# Minibinder design review: copper chaperone PCu(A)C

The target is the copper chaperone PCu(A)C from Erythrobacteraceae.

Target sequence: MGDGIFRLVGGTLALLAMMAVPSAAHHSFAMFDGEREIELAGTVREFQWANPHTWVQLDVTANGRSTMWSIEGRSPNVLARRGWNRLTLRPGDRVTLTVHPLKDGRPGGAIISVRFADGRVLNADTPTAVDTNEEGPR

Starting binder: SLEVRLKASKKGVVSVEVEGLDSSVEEVEIDFSRYKDENGNEMLHVDVEVELKNGKIRYAEKSFPLGDDPQEFTITVDLDNQ

Modelled complex:
Amino acid sequence: MGDGIFRLVGGTLALLAMMAVPSAAHHSFAMFDGEREIELAGTVREFQWANPHTWVQLDVTANGRSTMWSIEGRSPNVLARRGWNRLTLRPGDRVTLTVHPLKDGRPGGAIISVRFADGRVLNADTPTAVDTNEEGPR
Amino acid sequence: SLEVRLKASKKGVVSVEVEGLDSSVEEVEIDFSRYKDENGNEMLHVDVEVELKNGKIRYAEKSFPLGDDPQEFTITVDLDNQ
């Protein structure tokens, strides 16, 4: 009931200064290596369609070893604009994810796209953008 | 910089205002959703994407705690592409 989207195209909107009371929980993109892209072929164990971020738990098997990767996605509203929905990934689906991996080397990353077994590709994010996250506890 | 100011409470978003548009901006998309965090606090998640006329995308996202009375929240997107 509180969800919404606003779109402004080709416009100029000027407003009077407004008072703001800053209080926020921060999500930092700095933990992901935005300069690297890796492909992870694996089996979907879970797809969490939730705010503030979606999540894919991907079971990646390489050289006889299985590792669970936790892959963060953009919010449901953002993914929905890119053609995703809560059923886009289901447990048991075999996919290849392209991700920005975590800088610290843990099995995780931020999803860029998914390639399905039939070869279809669905994008989850846009090219790299400058993030203006504010710092500090809220 | 482009600033988005939202006025919102636990009852919903009352207003959305955008400042800092200039001729470089092609499109602004603002998405927001309420959710509860792991401690049960009511939150508003805001995503802002700005498409520039040169084809580049800028974005920011932030979550804000909501109270019973409307409060104003600001999220800023840096439009510099140097």

All structures and binding outcomes here are computed predictions, untested by experiment.

## Round 1: K to E at position 62

With this replacement, the predicted interface becomes stronger than the starting binder's. K62 only grazes target A25 and H26, whereas E62 rests against H26. A polar side chain without positive charge may suit that histidine, though the pose also shifts. The variant becomes the reference for further comparison.

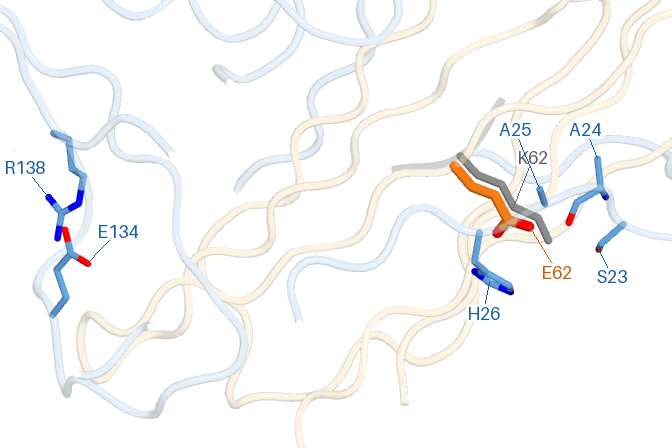
K to E at position 62 (old side chain gray, new orange), with target S23, A24, A25, H26, E134 and R138 in blue. These views use one predicted model apiece and draw its polar contacts as dashes; the text goes by what most predictions agree on, which may be fewer bonds.

## Round 2: D to G at position 31, E to K at 49, E to R at 62, Q to H at 71

The predicted effect is highly unfavorable for binding, and the reference stays. The variant cannot be placed reliably on the target. In the reference, binder D31 forms a salt bridge with target R81, and E49 with target R74, R81 and R82. Removing these acids and bringing lysine near the arginines plausibly explains the loss, but no replacement is isolated.

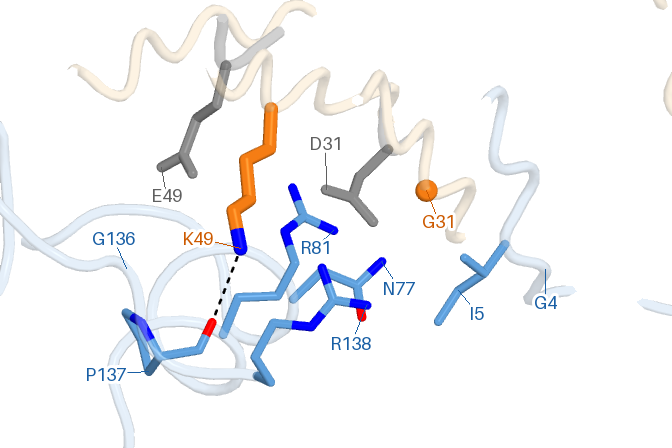
D to G at position 31 and E to K at 49, with target G4, I5, N77, R81 and G136 to R138.

## Round 3: D to E at position 69

Against the reference, predicted binding is a tie, and D69 stays. Neither acid makes a lasting target contact from this loop, and contacts gained and lost elsewhere have no evident net effect.

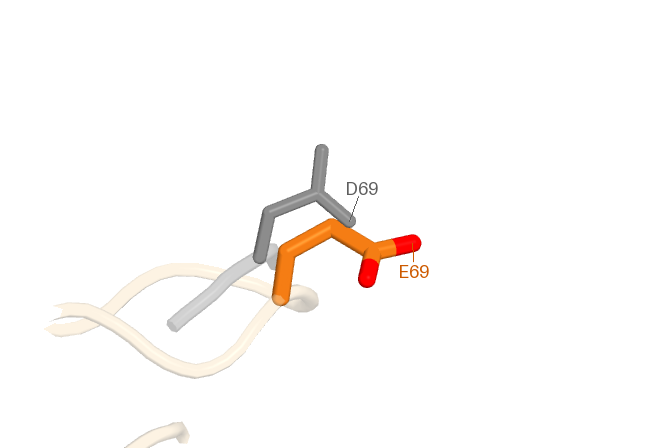
D to E at position 69, with no target residue close enough to draw.

## Round 4: V to L at position 16

This replacement is expected to leave affinity about the same, and is not kept. V16, in a loop, brushes target F6, while L16 has no steady partner. Binder E17, E26 and E27 also lose contacts with target L15, G10 and V9, suggesting that these contribute little.

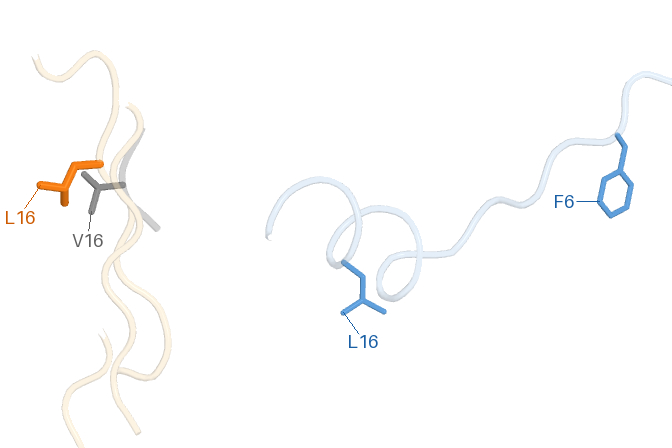
V to L at position 16, with target F6 and L16.

## Round 5: L to V at position 21, Y to R at 35, Y to H at 59

Predicted binding is greatly weakened relative to the reference, which stands. No dependable pose emerges. In the reference, binder L21 lies against target L8 and L13, Y35 against target N51 and P52, and Y59 against target F29 and R74. Lost hydrophobic and aromatic packing is a possible cause, though the replacements cannot be judged separately.

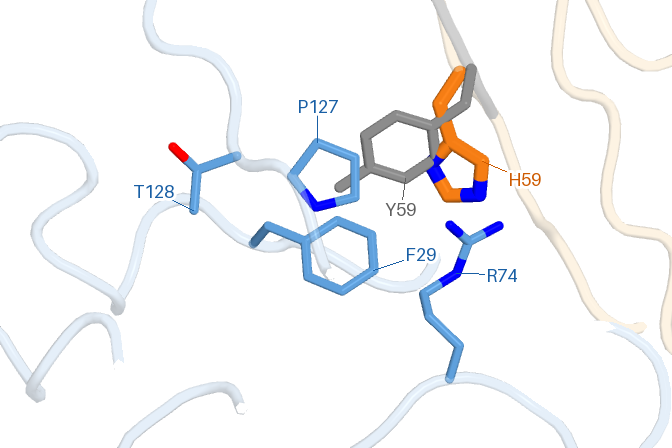
Y to H at position 59, laid onto the earlier pose, with target F29, R74, P127 and T128.

## Round 6: E to V at position 62

This variant shows a loss in predicted affinity, so E62 stays. Both side chains meet target H26, and binder S63 even gains a backbone hydrogen bond with target A25, so the contacts do not explain the loss. Short, nonpolar valine may be a poorer partner for histidine.

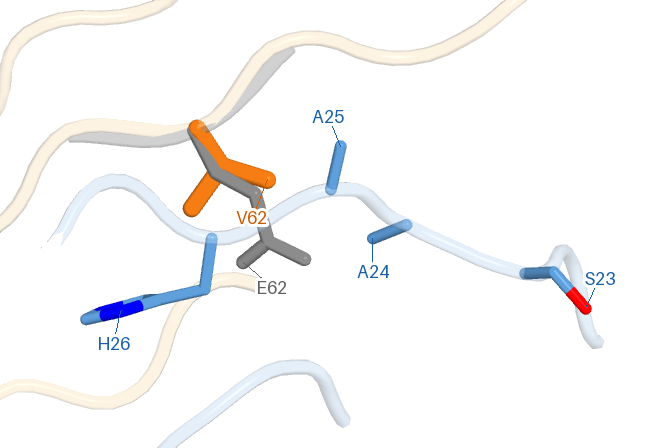
E to V at position 62, with target S23, A24, A25 and H26.

## Round 7: F to N at position 32

With this replacement, the modelled interface becomes weaker, and F32 stays. On strand 4, F32 lies against target D3 and G4 and pairs with the G4 backbone. N32 instead makes a backbone hydrogen bond to target N77 in a shifted pose, and binder E61 loses its salt bridge with target R74. The aromatic side chain may help hold the strand in place.

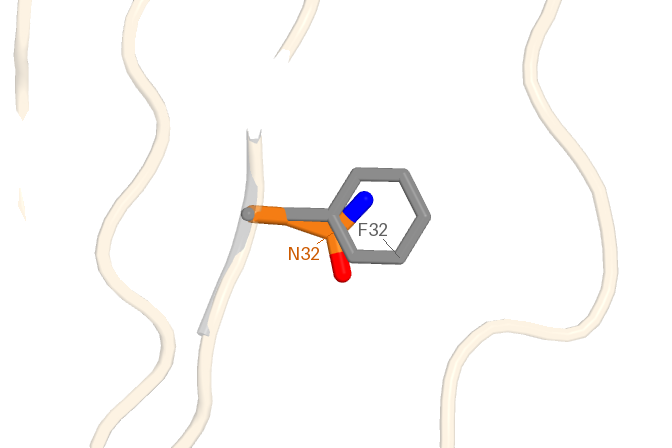
F to N at position 32, with the old binder laid onto the new pose and no target residue in range.

## Round 8: R to F at position 34

The computed effect is unfavorable for binding, and R34 stays. F34 preserves the contacts with target G2 and D3 and adds target M1. However, binder D31 leaves target N77, while binder E61 loses its bridge to target R74 and sits near the like-charged target E72. These indirect changes probably outweigh the added packing.

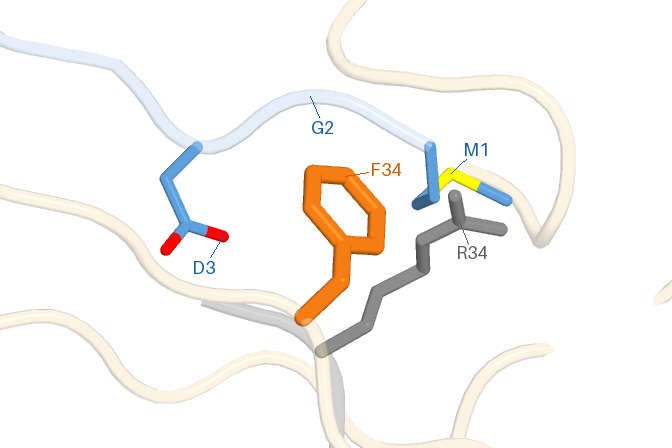
R to F at position 34, with target M1, G2 and D3.

## Round 9: D to N at position 31

In predicted binding, the reference holds a large advantage and is retained. D31, on strand 4, touches target N77 and pairs with target R81. Neutral N31 instead meets target I5 and V78. The links from binder S33 to target N77 and binder E61 to target R74 also disappear. Since the two side chains are similar in size, the negative charge is probably what matters.

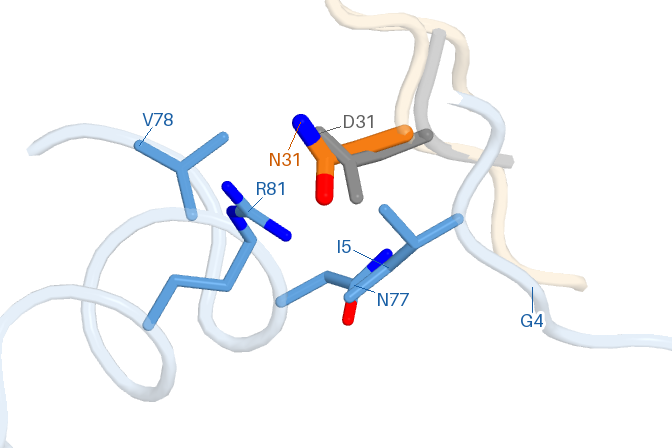
D to N at position 31, with target G4, I5, N77, V78 and R81.

## Round 10: E to I at position 29

This replacement is expected to raise affinity, and it joins the reference. E29 forms salt bridges with target R7 and R81. I29 gives these up but still leans on both arginines and adds target I5. Isoleucine favors strands and may fit the arginines' nonpolar stems, so a nearby arginine does not always call for an acid.

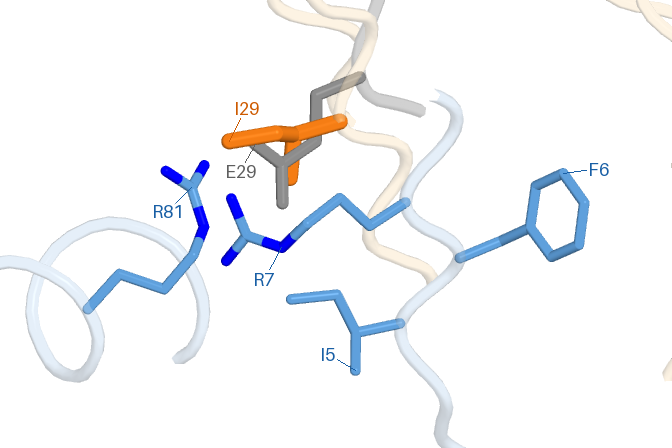
E to I at position 29, with target I5, F6, R7 and R81.

## Round 11: K to L at position 7, V to E at 14, S to G at 33, Y to P at 59

Predicted binding improves on the reference, and all four replacements carry forward. Positions 7 and 14 have no steady target contact before or after, and G33 loses serine's hydrogen bonds to target D3 and N77.

On strand 6, Y59 by now lies against target R74 and A129 to D131, with backbone hydrogen bonds to target V130 and T132. P59 drops those bonds and nestles against target P127, D131 and T132. Binder H45 and R58 gain hydrogen bonds to the backbones of target P52 and D131, and binder E61 reaches target H27. These gains may outweigh the losses, but no single replacement can be credited.

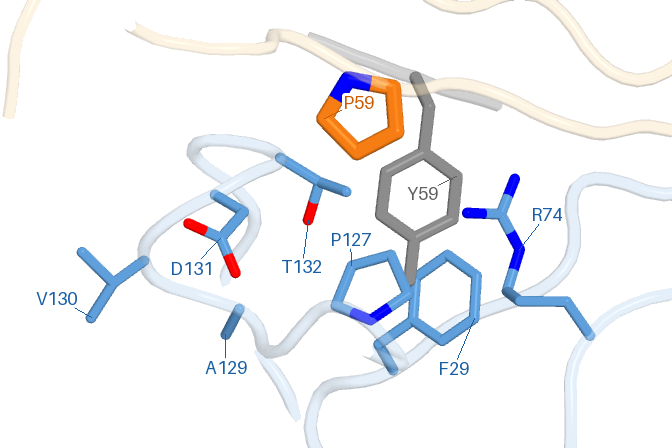
Y to P at position 59, with target F29, R74, P127 and A129 to T132.

## Round 12: E to Q at position 62

This variant shows essentially no change in predicted affinity, and E62 stays. Both side chains contact and hydrogen-bond to target H26, although the variant loses the backbone bond between binder S63 and target A25. Taken with lysine and valine, this suggests that shape and polarity matter more here than negative charge.

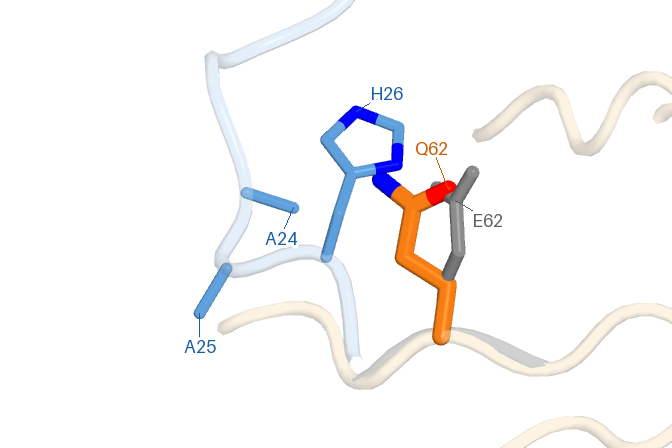
E to Q at position 62, with the old binder laid onto the new pose beside target A24, A25 and H26.

## Round 13: L to F at position 6, E to K at 26, N to Q at 41

With these replacements, the predicted interface becomes stronger, and the variant becomes the reference. None of these positions steadily contacts the target before or after, and binder E62 loses its hydrogen bond to target H26. The contacts leave the gain unexplained.

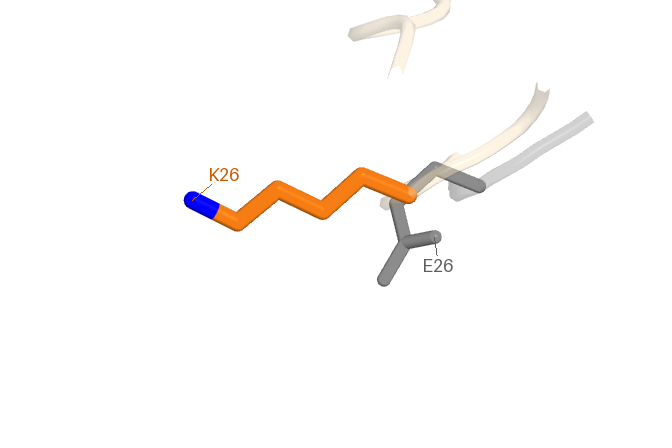
E to K at position 26, with no target residue close enough to draw.

## Round 14: R to A at position 58, E to N at 62, S to M at 63, D to M at 78

The predicted effect is strongly unfavorable for binding, so the reference stays. A58 loses hydrogen bonds to target D131 and N133, and M78 also lets go of N133. N62 leaves target A25 and H26 and only skims target S23. M63 trades backbone pairing with A25 for packing against target H27 and P52, and the pose shifts. The combined loss of polar anchors is a likely cause, with each replacement's share unknown.

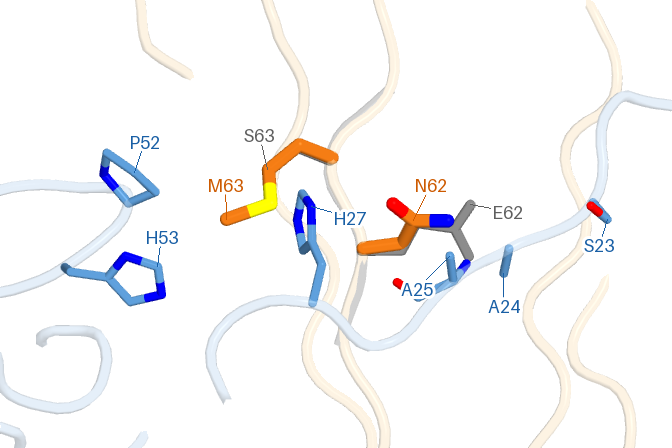
S to M at position 63 and E to N at 62, with the old binder laid onto the new pose beside target S23 to A25, H27, P52 and H53.

## Round 15: E to F at position 61, N to Q at 81, Q to N at 82

The reference wins by a wide margin in predicted binding and remains in place. Binder E61 fits against target H27, F29 and H53, hydrogen-bonds to H53 and forms a salt bridge with target R74. F61 merely rests on R74, and binder D78 loses hold of target N133. Positions 81 and 82 make only glancing contacts either way, so position 61 is the likeliest cause, though it is not tested alone.

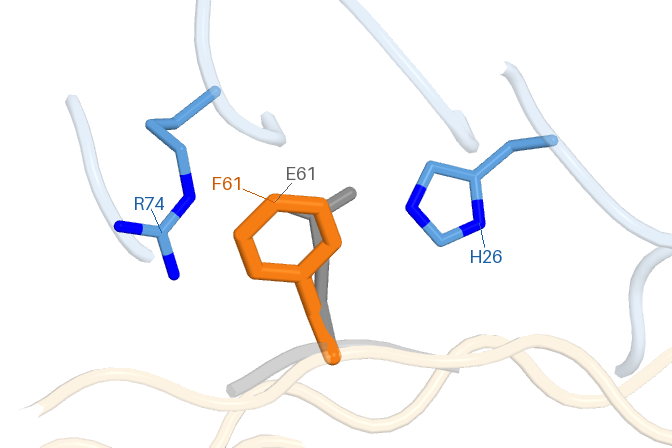
E to F at position 61, with the old binder laid onto the new pose beside target H26 and R74.

## Round 16: N to T at position 81

This replacement is expected to leave affinity intact, and is not kept. Near the binder's C-terminus, N81 brushes target V130 and N133, and T81 only N133. The pose shifts, but such light contact appears to count for little.

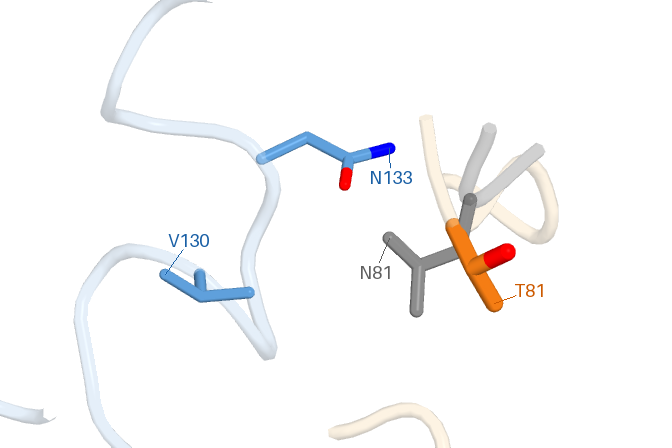
N to T at position 81, with target V130 and N133.

## The final design and what the predictions favor

The best design is the round 13 variant, which carries the replacements from rounds 1, 10, 11 and 13. Its interface is confidently modelled, and its predicted binding is far better than the starting binder's.

Final binder: SLEVRFLASKKGVESVEVEGLDSSVKEVIIDFGRYKDENGQEMLHVDVEVELKNGKIRPAEESFPLGDDPQEFTITVDLDNQ

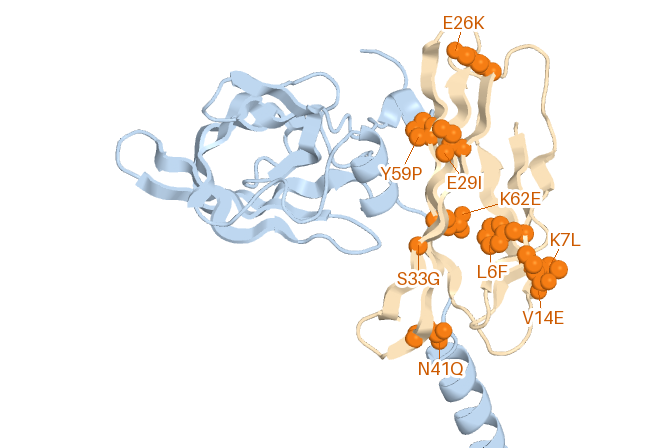
The final complex, with the target pale blue, the binder pale orange and side chains that differ from the start as orange spheres.

The predictions favor acidic strands facing target R74, R81 and R82, supplied by binder D31, D47, E49 and E61. The evidence is cleanest for D31, while D47 is untested. Position 29 is the exception, where isoleucine does better than glutamate.

Around this center, binder Y35 and H45 cover target P52, and binder R58, P59 and D78 engage target P127, D131 and N133. Position 62 favors glutamate or glutamine beside target H26, and binder S63 pairs with the backbone of target A25. Positions 35, 58, 59, 63 and 78 change only in groups and H45 never changes, so their individual needs are less certain.

The predictions argue against neutralizing binder D31, and against asparagine at 32, phenylalanine at 34 or valine at 62. The combined replacements also caution against a positive charge at 49, an aromatic ring at 61, and giving up the hydrogen bonds to target N133. Conservative replacements at binder positions 16, 69 and 81 make little predicted difference.